The target is an HTH lysR-type domain-containing protein from Saccharospirillaceae: MIDLNLYRVFDAVYRERNLTLAGRRLGVSQPAVSNALGRLRSHYNDPLFIRRGREMRPTALAERIVPTVQQALMMLGETLEPGR

The starting antibody Fv, numbered sequentially along each chain, is: VH: EVKLHQSGAELVNPGASVKISCKAPGYASTYSYTEWVKQRPGHGLEWIGEIDPENGKTNYNEKFKDKATFTADTSSNTAYMQLSSLTSDDSAVYYCAKGSVRYWGQGTTVTVSS VL: DIELTQSPSSMYASLGERVTITCKASQDIEKSLNWFQQKPGKSPKTLIYHSNFLNDGVPSRFSGSGSGQDYSLIISSLEFEDMGIYYCLQTYDPPATFGGGTKLELK

Backbone model:
Amino acid sequence: MIDLNLYRVFDAVYRERNLTLAGRRLGVSQPAVSNALGRLRSHYNDPLFIRRGREMRPTALAERIVPTVQQALMMLGETLEPGR
Amino acid sequence: EVKLHQSGAELVNPGASVKISCKAPGYASTYSYTEWVKQRPGHGLEWIGEIDPENGKTNYNEKFKDKATFTADTSSNTAYMQLSSLTSDDSAVYYCAKGSVRYWGQGTTVTVSS
Amino acid sequence: DIELTQSPSSMYASLGERVTITCKASQDIEKSLNWFQQKPGKSPKTLIYHSNFLNDGVPSRFSGSGSGQDYSLIISSLEFEDMGIYYCLQTYDPPATFGGGTKLELK
């Protein structure tokens, strides 16, 4: 069973294209982000992001799942504002 | 699987220009960069550079920055490479690629006549 | 630029043999290395990307390994269709660079 917090890491890496900046967004260290990405890679059998210079570029699979991941995170976040 | 389709072979005169196209399927338009590679016998393979079709951002290999110019048309999912001031050294097979050089086009042979 | 030293430059092997081709980078490239095959007159076909991920449609007899500077392509049991030229390529830092190739011929 996948740790759903890994999807918070996936989204942060996608938005920042940089592991250090993704860590700042989440309030965790870059090694923690790298470890979480490694676990995601195992679940998808895909690197999801590939280093290119200073940037982490999403793979085709990562691009394909981004809309669903971001929508799920948004929906879960909305449960914290029930009277909004 | 991503299939990239390149324009056909070119026979051109020295000093002329040529423009090579690389069309991706619509679902592949989410891949941000189209990359270009030159292959000649005896010179191996050389990365020419890349373009992000979404915003037009380019990165050129310094070796080719005065030779190659990249453009993209997002409405047709097509990237272009123009080679200018052609010489016999530009005779080669040119490939487009996507996904950090994971998916390759079929190649376009450019022959510069004497 | 990052240099890739590929070994061997050519080899002969028998059907069913285990084949190993190596690629050494001039610096740590953090697994940003692909392997591709090219047959005469054909376009390149990626076998392995990001060091050890098998590309779509590639037979499971192909595998990749390595990290840091040292990478390997392994064919567990050579088949007739595997002859051709094999290349490594790094995508870690622009410009992307390529190994010199390994020509694989059947005995």

All structures and outcomes here are computed predictions, and none has been confirmed by experiment.

## Mutant 1: heavy-chain Ser100

The first mutation puts proline in place of heavy-chain Ser100, a CDR-H3 residue that grazes the target's Ile50 and Arg52. Under this mutation, predicted binding is worse. Proline rests against Ile50, but it also restricts the backbone and removes an amide hydrogen, which may cost more than the contact gains.

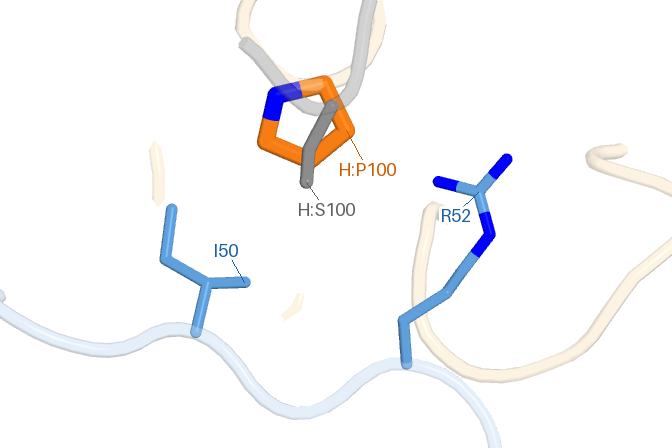
Proline in place of heavy-chain Ser100 near the target's Ile50 and Arg52, with the old side chain gray, the new one orange and target residues blue. Here and below, any dashes link polar atoms that lie close in one sampled model; the text follows the consensus of the predictions, so the two can differ.

## Mutant 2: heavy-chain Glu35, light-chain Phe53

Aspartate replaces heavy-chain Glu35, which forms a salt bridge with the target's Arg52. Isoleucine replaces light-chain Phe53, which lies against the target's Asn45, Asp46 and Pro47. The predicted interaction suffers badly, and no reliable binding arrangement emerges. The shorter acid may fall short of the arginine, or isoleucine may be a poor substitute for a flat ring.

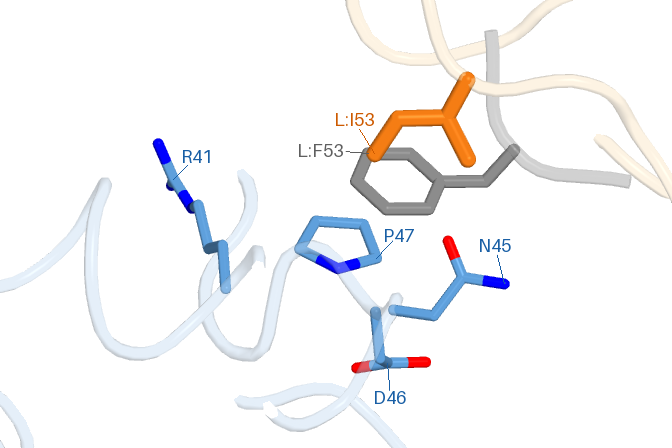
Isoleucine in place of light-chain Phe53, with the target's Arg41, Asn45, Asp46 and Pro47.

## Mutant 3: heavy-chain Tyr33, light-chain Thr91

This mutant has tryptophan in place of heavy-chain Tyr33, which leans on the target's Arg57, and aspartate in place of light-chain Thr91, which skims the target's Ile50, Arg51 and Arg52. The predicted effect is that binding gets much weaker. The complex cannot be modelled with confidence, so crowding by tryptophan and a partly buried charge on aspartate are only possible explanations.

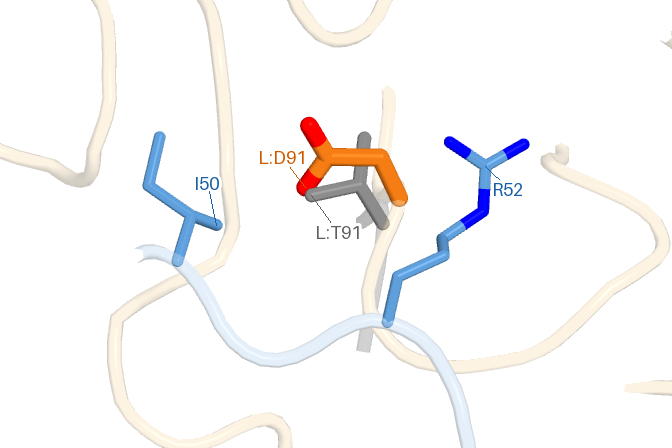
Aspartate in place of light-chain Thr91, with the target's Ile50 and Arg52.

## Mutant 4: light-chain Ser32

Tyrosine takes the place of light-chain Ser32, a CDR-L1 residue in light contact with the target's Ile50 and Arg51. Introducing it sharply lowers predicted affinity and leaves the antibody's placement uncertain. A lightly touching residue does not always have room to grow, and the ring probably cannot fit here.

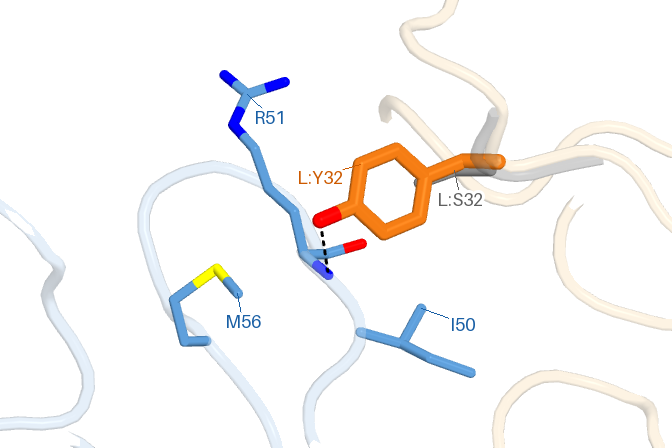
Tyrosine in place of light-chain Ser32, with the target's Ile50, Arg51 and Met56.

## Mutant 5: light-chain Phe53 and Pro94

Tyrosine replaces light-chain Phe53, beside the target's Asn45, Asp46 and Pro47, and glutamate replaces light-chain Pro94, which sits against the target's Arg52. Once both mutations are made, the antibody is expected to grip the target more tightly. This mutant becomes the working design.

Tyr53 keeps the old ring's contacts, while Glu94 only brushes the target's Arg52 and Arg57. Hydrogen bonds appear from light-chain Ser32 to the backbone of the target's Arg51, and from the backbone of light-chain Thr91 to the target's Arg52. Losing proline may let CDR-L3 settle closer, and an acid suits the nearby arginines, but neither mutation can be credited alone.

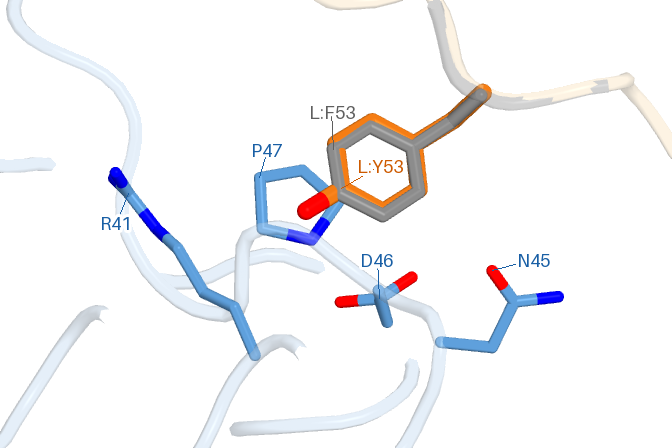
Tyrosine in place of light-chain Phe53, with the target's Arg41, Asn45, Asp46 and Pro47.

## Mutant 6: heavy-chain Tyr33 and Glu35

Methionine stands in place of heavy-chain Tyr33, and serine in place of heavy-chain Glu35. The old residues engage the target's Arg57 and Arg52, respectively. With this pair, modelled binding is far worse, and no dependable complex forms. Removing both a ring and a negative charge plausibly leaves the arginines poorly partnered.

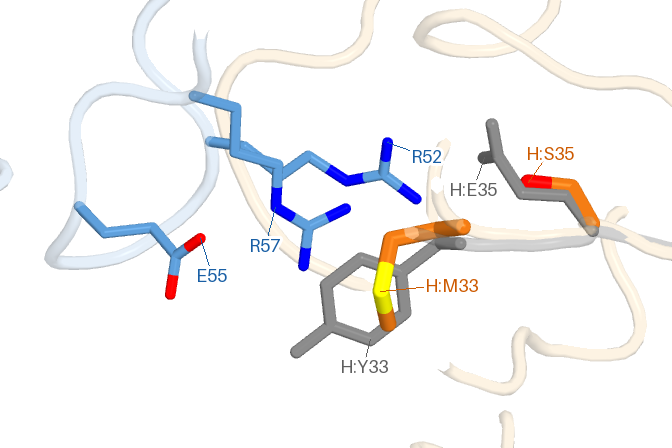
Methionine and serine in place of heavy-chain Tyr33 and Glu35, laid onto the working design's pose, with the target's Arg52, Glu55 and Arg57.

## Mutant 7: light-chain Tyr53 and Tyr92

Valine replaces light-chain Tyr53, which covers the target's Asn45 to Pro47. Lysine replaces light-chain Tyr92, which lies along the target's Arg51 and shares a backbone hydrogen bond with its Gly53. The computed interaction suffers greatly, with no trustworthy docking position. Valine may cover too little of the loop, and lysine may be repelled by Arg51.

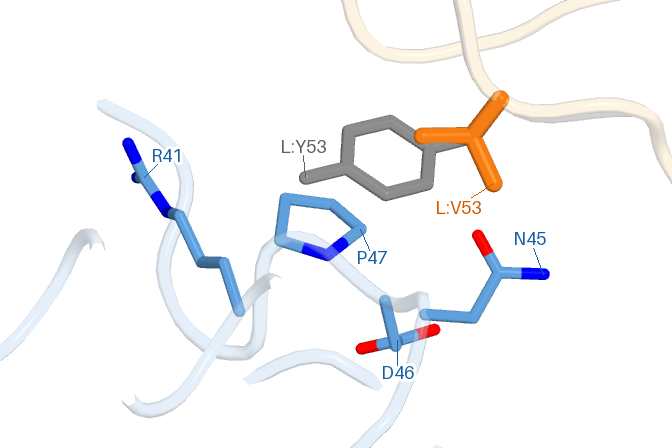
Valine in place of light-chain Tyr53, laid onto the working design's pose, with the target's Arg41, Asn45, Asp46 and Pro47.

## Mutant 8: heavy-chain Tyr33, light-chain Asp93

Here phenylalanine is in place of heavy-chain Tyr33, next to the target's Arg57, and tyrosine is in place of light-chain Asp93, which just reaches the target's Gly53. Binding is predicted to get weaker. Phe33 still meets Arg57, and light-chain Tyr92 now presses on Gly53, but Tyr93 finds no lasting partner. The contacts do not explain the decline, though the lost hydroxyl or negative charge could matter.

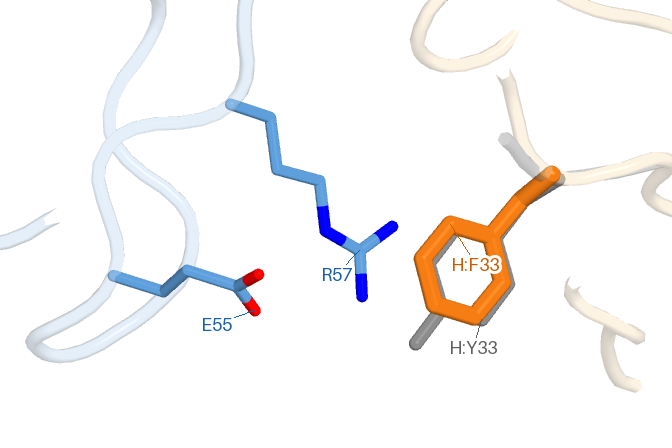
Phenylalanine in place of heavy-chain Tyr33, with the target's Glu55 and Arg57.

## Mutant 9: heavy-chain Tyr31, light-chain Tyr92

Arginine replaces heavy-chain Tyr31, which has no persistent target contact in the working design. Leucine replaces light-chain Tyr92, the neighbor of the target's Arg51 and Gly53. Introducing these mutations raises predicted affinity, and both are carried forward.

Arg31, in CDR-H1, forms a salt bridge with the target's Glu63 and a hydrogen bond with its Tyr14, while heavy-chain Tyr27 comes to rest on the target's Ala60. Leu92 preserves the old contacts, so a ring seems dispensable there. The new charge pair is a plausible source of the gain, although arginine is not tested alone.

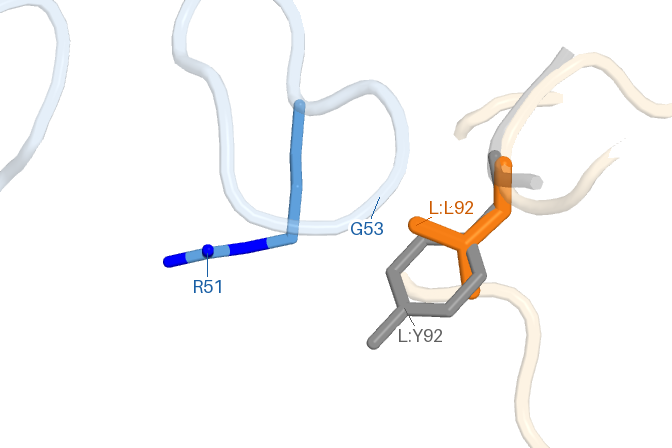
Leucine in place of light-chain Tyr92, with the target's Arg51 and Gly53.

## Mutant 10: light-chain Tyr53

Histidine goes in place of light-chain Tyr53, the CDR-L2 ring spanning the target's Asn45, Asp46 and Pro47. Once it is in, the antibody is expected to hold the target more loosely than the working design does.

His53 keeps Asp46 and Pro47 but loses Asn45. Heavy-chain Ser29 and Tyr33 gain hydrogen bonds, yet the salt bridge from heavy-chain Arg31 to the target's Glu63 disappears, as does the hydrogen bond from light-chain Ser32. A larger ring apparently helps seat the whole antibody.

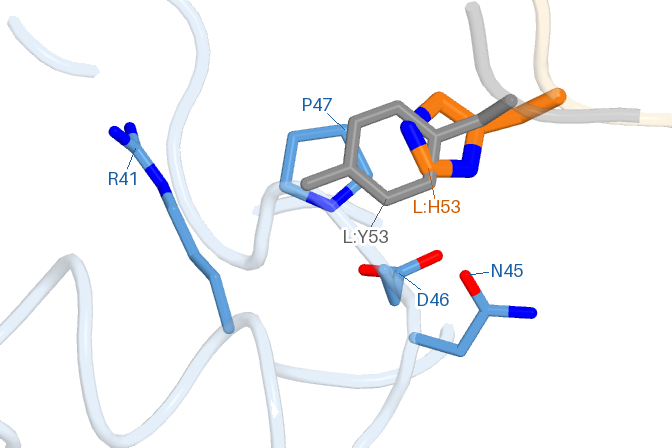
Histidine in place of light-chain Tyr53, with the target's Arg41, Asn45, Asp46 and Pro47.

## Mutant 11: heavy-chain Arg102, light-chain Tyr53

Glutamate replaces heavy-chain Arg102, which grazes the target's Asp46, and arginine replaces light-chain Tyr53 on the same target loop. Under these mutations, predicted binding is much worse.

Glu102 meets the target's Ala60 and pairs with its Arg64. Arg53 hydrogen-bonds to the target's Asn45 and still touches Pro47. However, heavy-chain Arg31 loses its hydrogen bond to the target's Tyr14 and its salt bridge to Glu63. The new polar contacts seem to come at the price of a shifted, poorer fit.

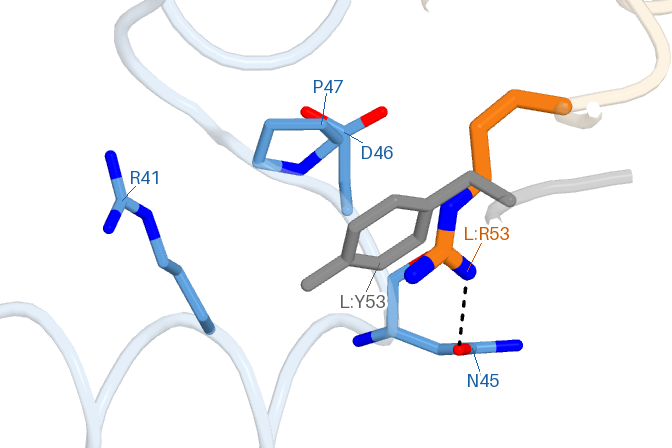
Arginine in place of light-chain Tyr53, with the target's Arg41, Asn45, Asp46 and Pro47.

## Mutant 12: heavy-chain Tyr33, light-chain Tyr53

This mutant carries valine in place of heavy-chain Tyr33, which contacts the target's Arg57, and isoleucine in place of light-chain Tyr53, which contacts the target's Asn45 to Pro47. The modelled interaction suffers severely.

Val33 hardly reaches Arg57, and Ile53 retains only Pro47. Salt bridges form elsewhere, but heavy-chain Arg31 again loses its bonds to the target's Tyr14 and Glu63. Short, branched side chains probably cannot supply the broad faces of the rings.

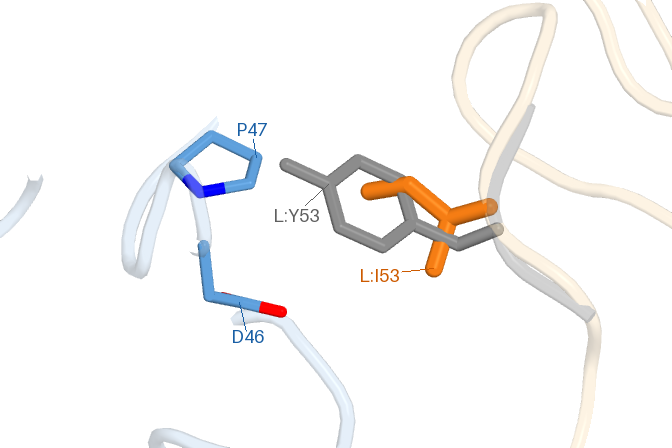
Isoleucine in place of light-chain Tyr53, with the old antibody laid onto the new pose and the target's Asp46 and Pro47 drawn.

## Mutant 13: light-chain Tyr49

Valine replaces light-chain Tyr49, a framework residue that hydrogen-bonds to the target's Asp46 and lies against its Pro47. The predicted effect is that binding gets far weaker. Val49 still touches Pro47 but has no hydroxyl to offer Asp46, and heavy-chain Arg31 also loses its salt bridge. Tyrosine's reach and polar tip appear to make it an anchor, even outside the CDRs.

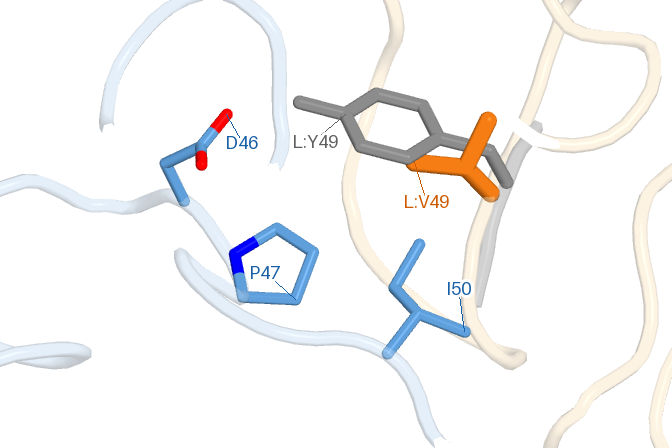
Valine in place of light-chain Tyr49, with the target's Asp46, Pro47 and Ile50.

## Mutant 14: heavy-chain Ser100, light-chain Tyr49

Proline takes the place of both heavy-chain Ser100, near the target's Ile50 and Arg52, and light-chain Tyr49, the partner of the target's Asp46 and Pro47. Introducing the pair greatly lowers computed affinity.

Pro100 rests on Ile50, while Pro49 only skims that residue and gives up both of tyrosine's contacts. Heavy-chain Arg102 also moves near the target's Arg52, where like charges may repel. The result agrees with the earlier single mutations at both positions.

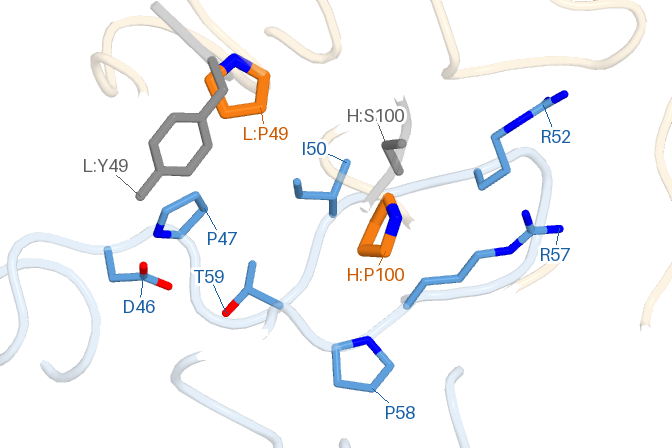
Prolines in place of heavy-chain Ser100 and light-chain Tyr49, with the target's Asp46, Pro47, Ile50, Arg52, Arg57, Pro58 and Thr59.

## Mutant 15: heavy-chain Gly99

Phenylalanine goes in place of heavy-chain Gly99, a CDR-H3 residue with no consistent target contact. Once this mutation is made, the antibody is predicted to grip more tightly, and the mutation joins the working design.

Phe99 nestles against the target's Thr59, Ala60 and Glu63, while heavy-chain Tyr27 leaves Ala60. The ring probably fills a space that glycine leaves empty, burying surface at the start of a target helix.

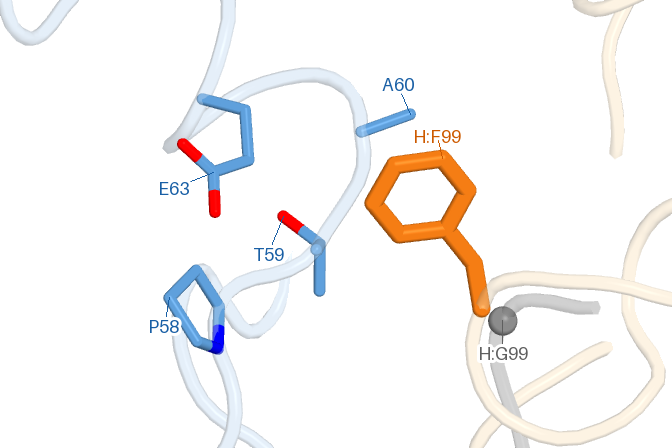
Phenylalanine in place of heavy-chain Gly99, with the target's Pro58, Thr59, Ala60 and Glu63.

## Mutant 16: heavy-chain Arg31 and Tyr33

Alanine replaces heavy-chain Arg31, which bonds to the target's Tyr14 and Glu63, and aspartate replaces heavy-chain Tyr33, beside the target's Arg57. With these mutations, predicted binding is far worse.

The antibody docks differently, with Ala31 against the target's Asn18 and Thr20, and Asp33 just touching its Arg54. Losing both side chains probably leaves CDR-H1 unable to hold its former position.

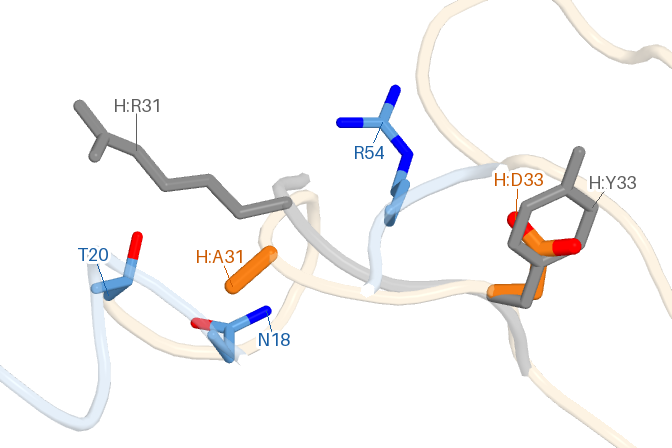
Alanine and aspartate in place of heavy-chain Arg31 and Tyr33, with the old antibody laid onto the new pose and the target's Asn18, Thr20 and Arg54 drawn.

## The resulting design

Mutant 15 is the best design overall, with a confidently modelled interface and far better predicted binding than the start. It carries heavy-chain Arg31 and Phe99, and light-chain Tyr53, Leu92 and Glu94.

Its sequence is: VH: EVKLHQSGAELVNPGASVKISCKAPGYASTRSYTEWVKQRPGHGLEWIGEIDPENGKTNYNEKFKDKATFTADTSSNTAYMQLSSLTSDDSAVYYCAKFSVRYWGQGTTVTVSS VL: DIELTQSPSSMYASLGERVTITCKASQDIEKSLNWFQQKPGKSPKTLIYHSNYLNDGVPSRFSGSGSGQDYSLIISSLEFEDMGIYYCLQTLDEPATFGGGTKLELK

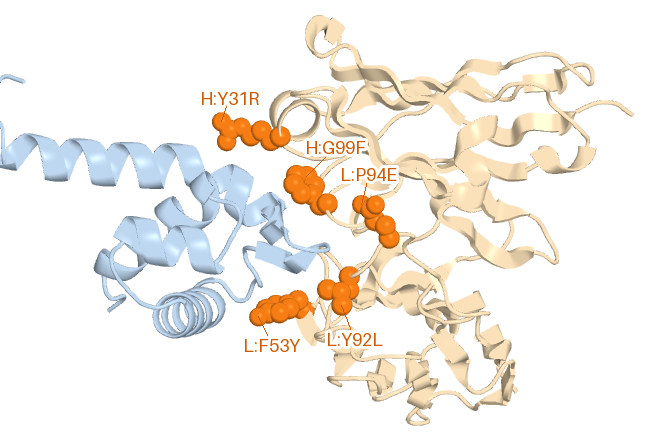
The whole final complex, with the target pale blue, the antibody pale orange and the side chains that differ from the start as orange spheres.

## What this target wants

Around the target's Arg51, Arg52 and Arg57, the predictions favor acids and close packing. Heavy-chain Glu35 pairs with Arg52, heavy-chain Glu50 with Arg52 and Arg57, and light-chain Glu30 with Arg51. Heavy-chain Tyr33 lies against Arg57, and every replacement fares poorly, though always alongside another mutation. Light-chain position 92 accepts tyrosine or leucine against Arg51, with its backbone bonded to the target's Gly53.

At the target's Asn45 to Pro47 loop, they favor broad rings: tyrosine at light-chain position 49, and tyrosine or phenylalanine at 53. Light-chain His50 adds packing, and heavy-chain Arg102 pairs with the target's Asp46 in the final model. Near the target's Ala60 and Glu63, they favor phenylalanine at heavy-chain position 99 and arginine at 31.

The predictions argue against shrinking the light-chain tyrosines at 49 and 53, adding bulk at light-chain Ser32, or putting proline at heavy-chain position 100. They also discourage changing heavy-chain Glu35, although that evidence comes only from paired mutations.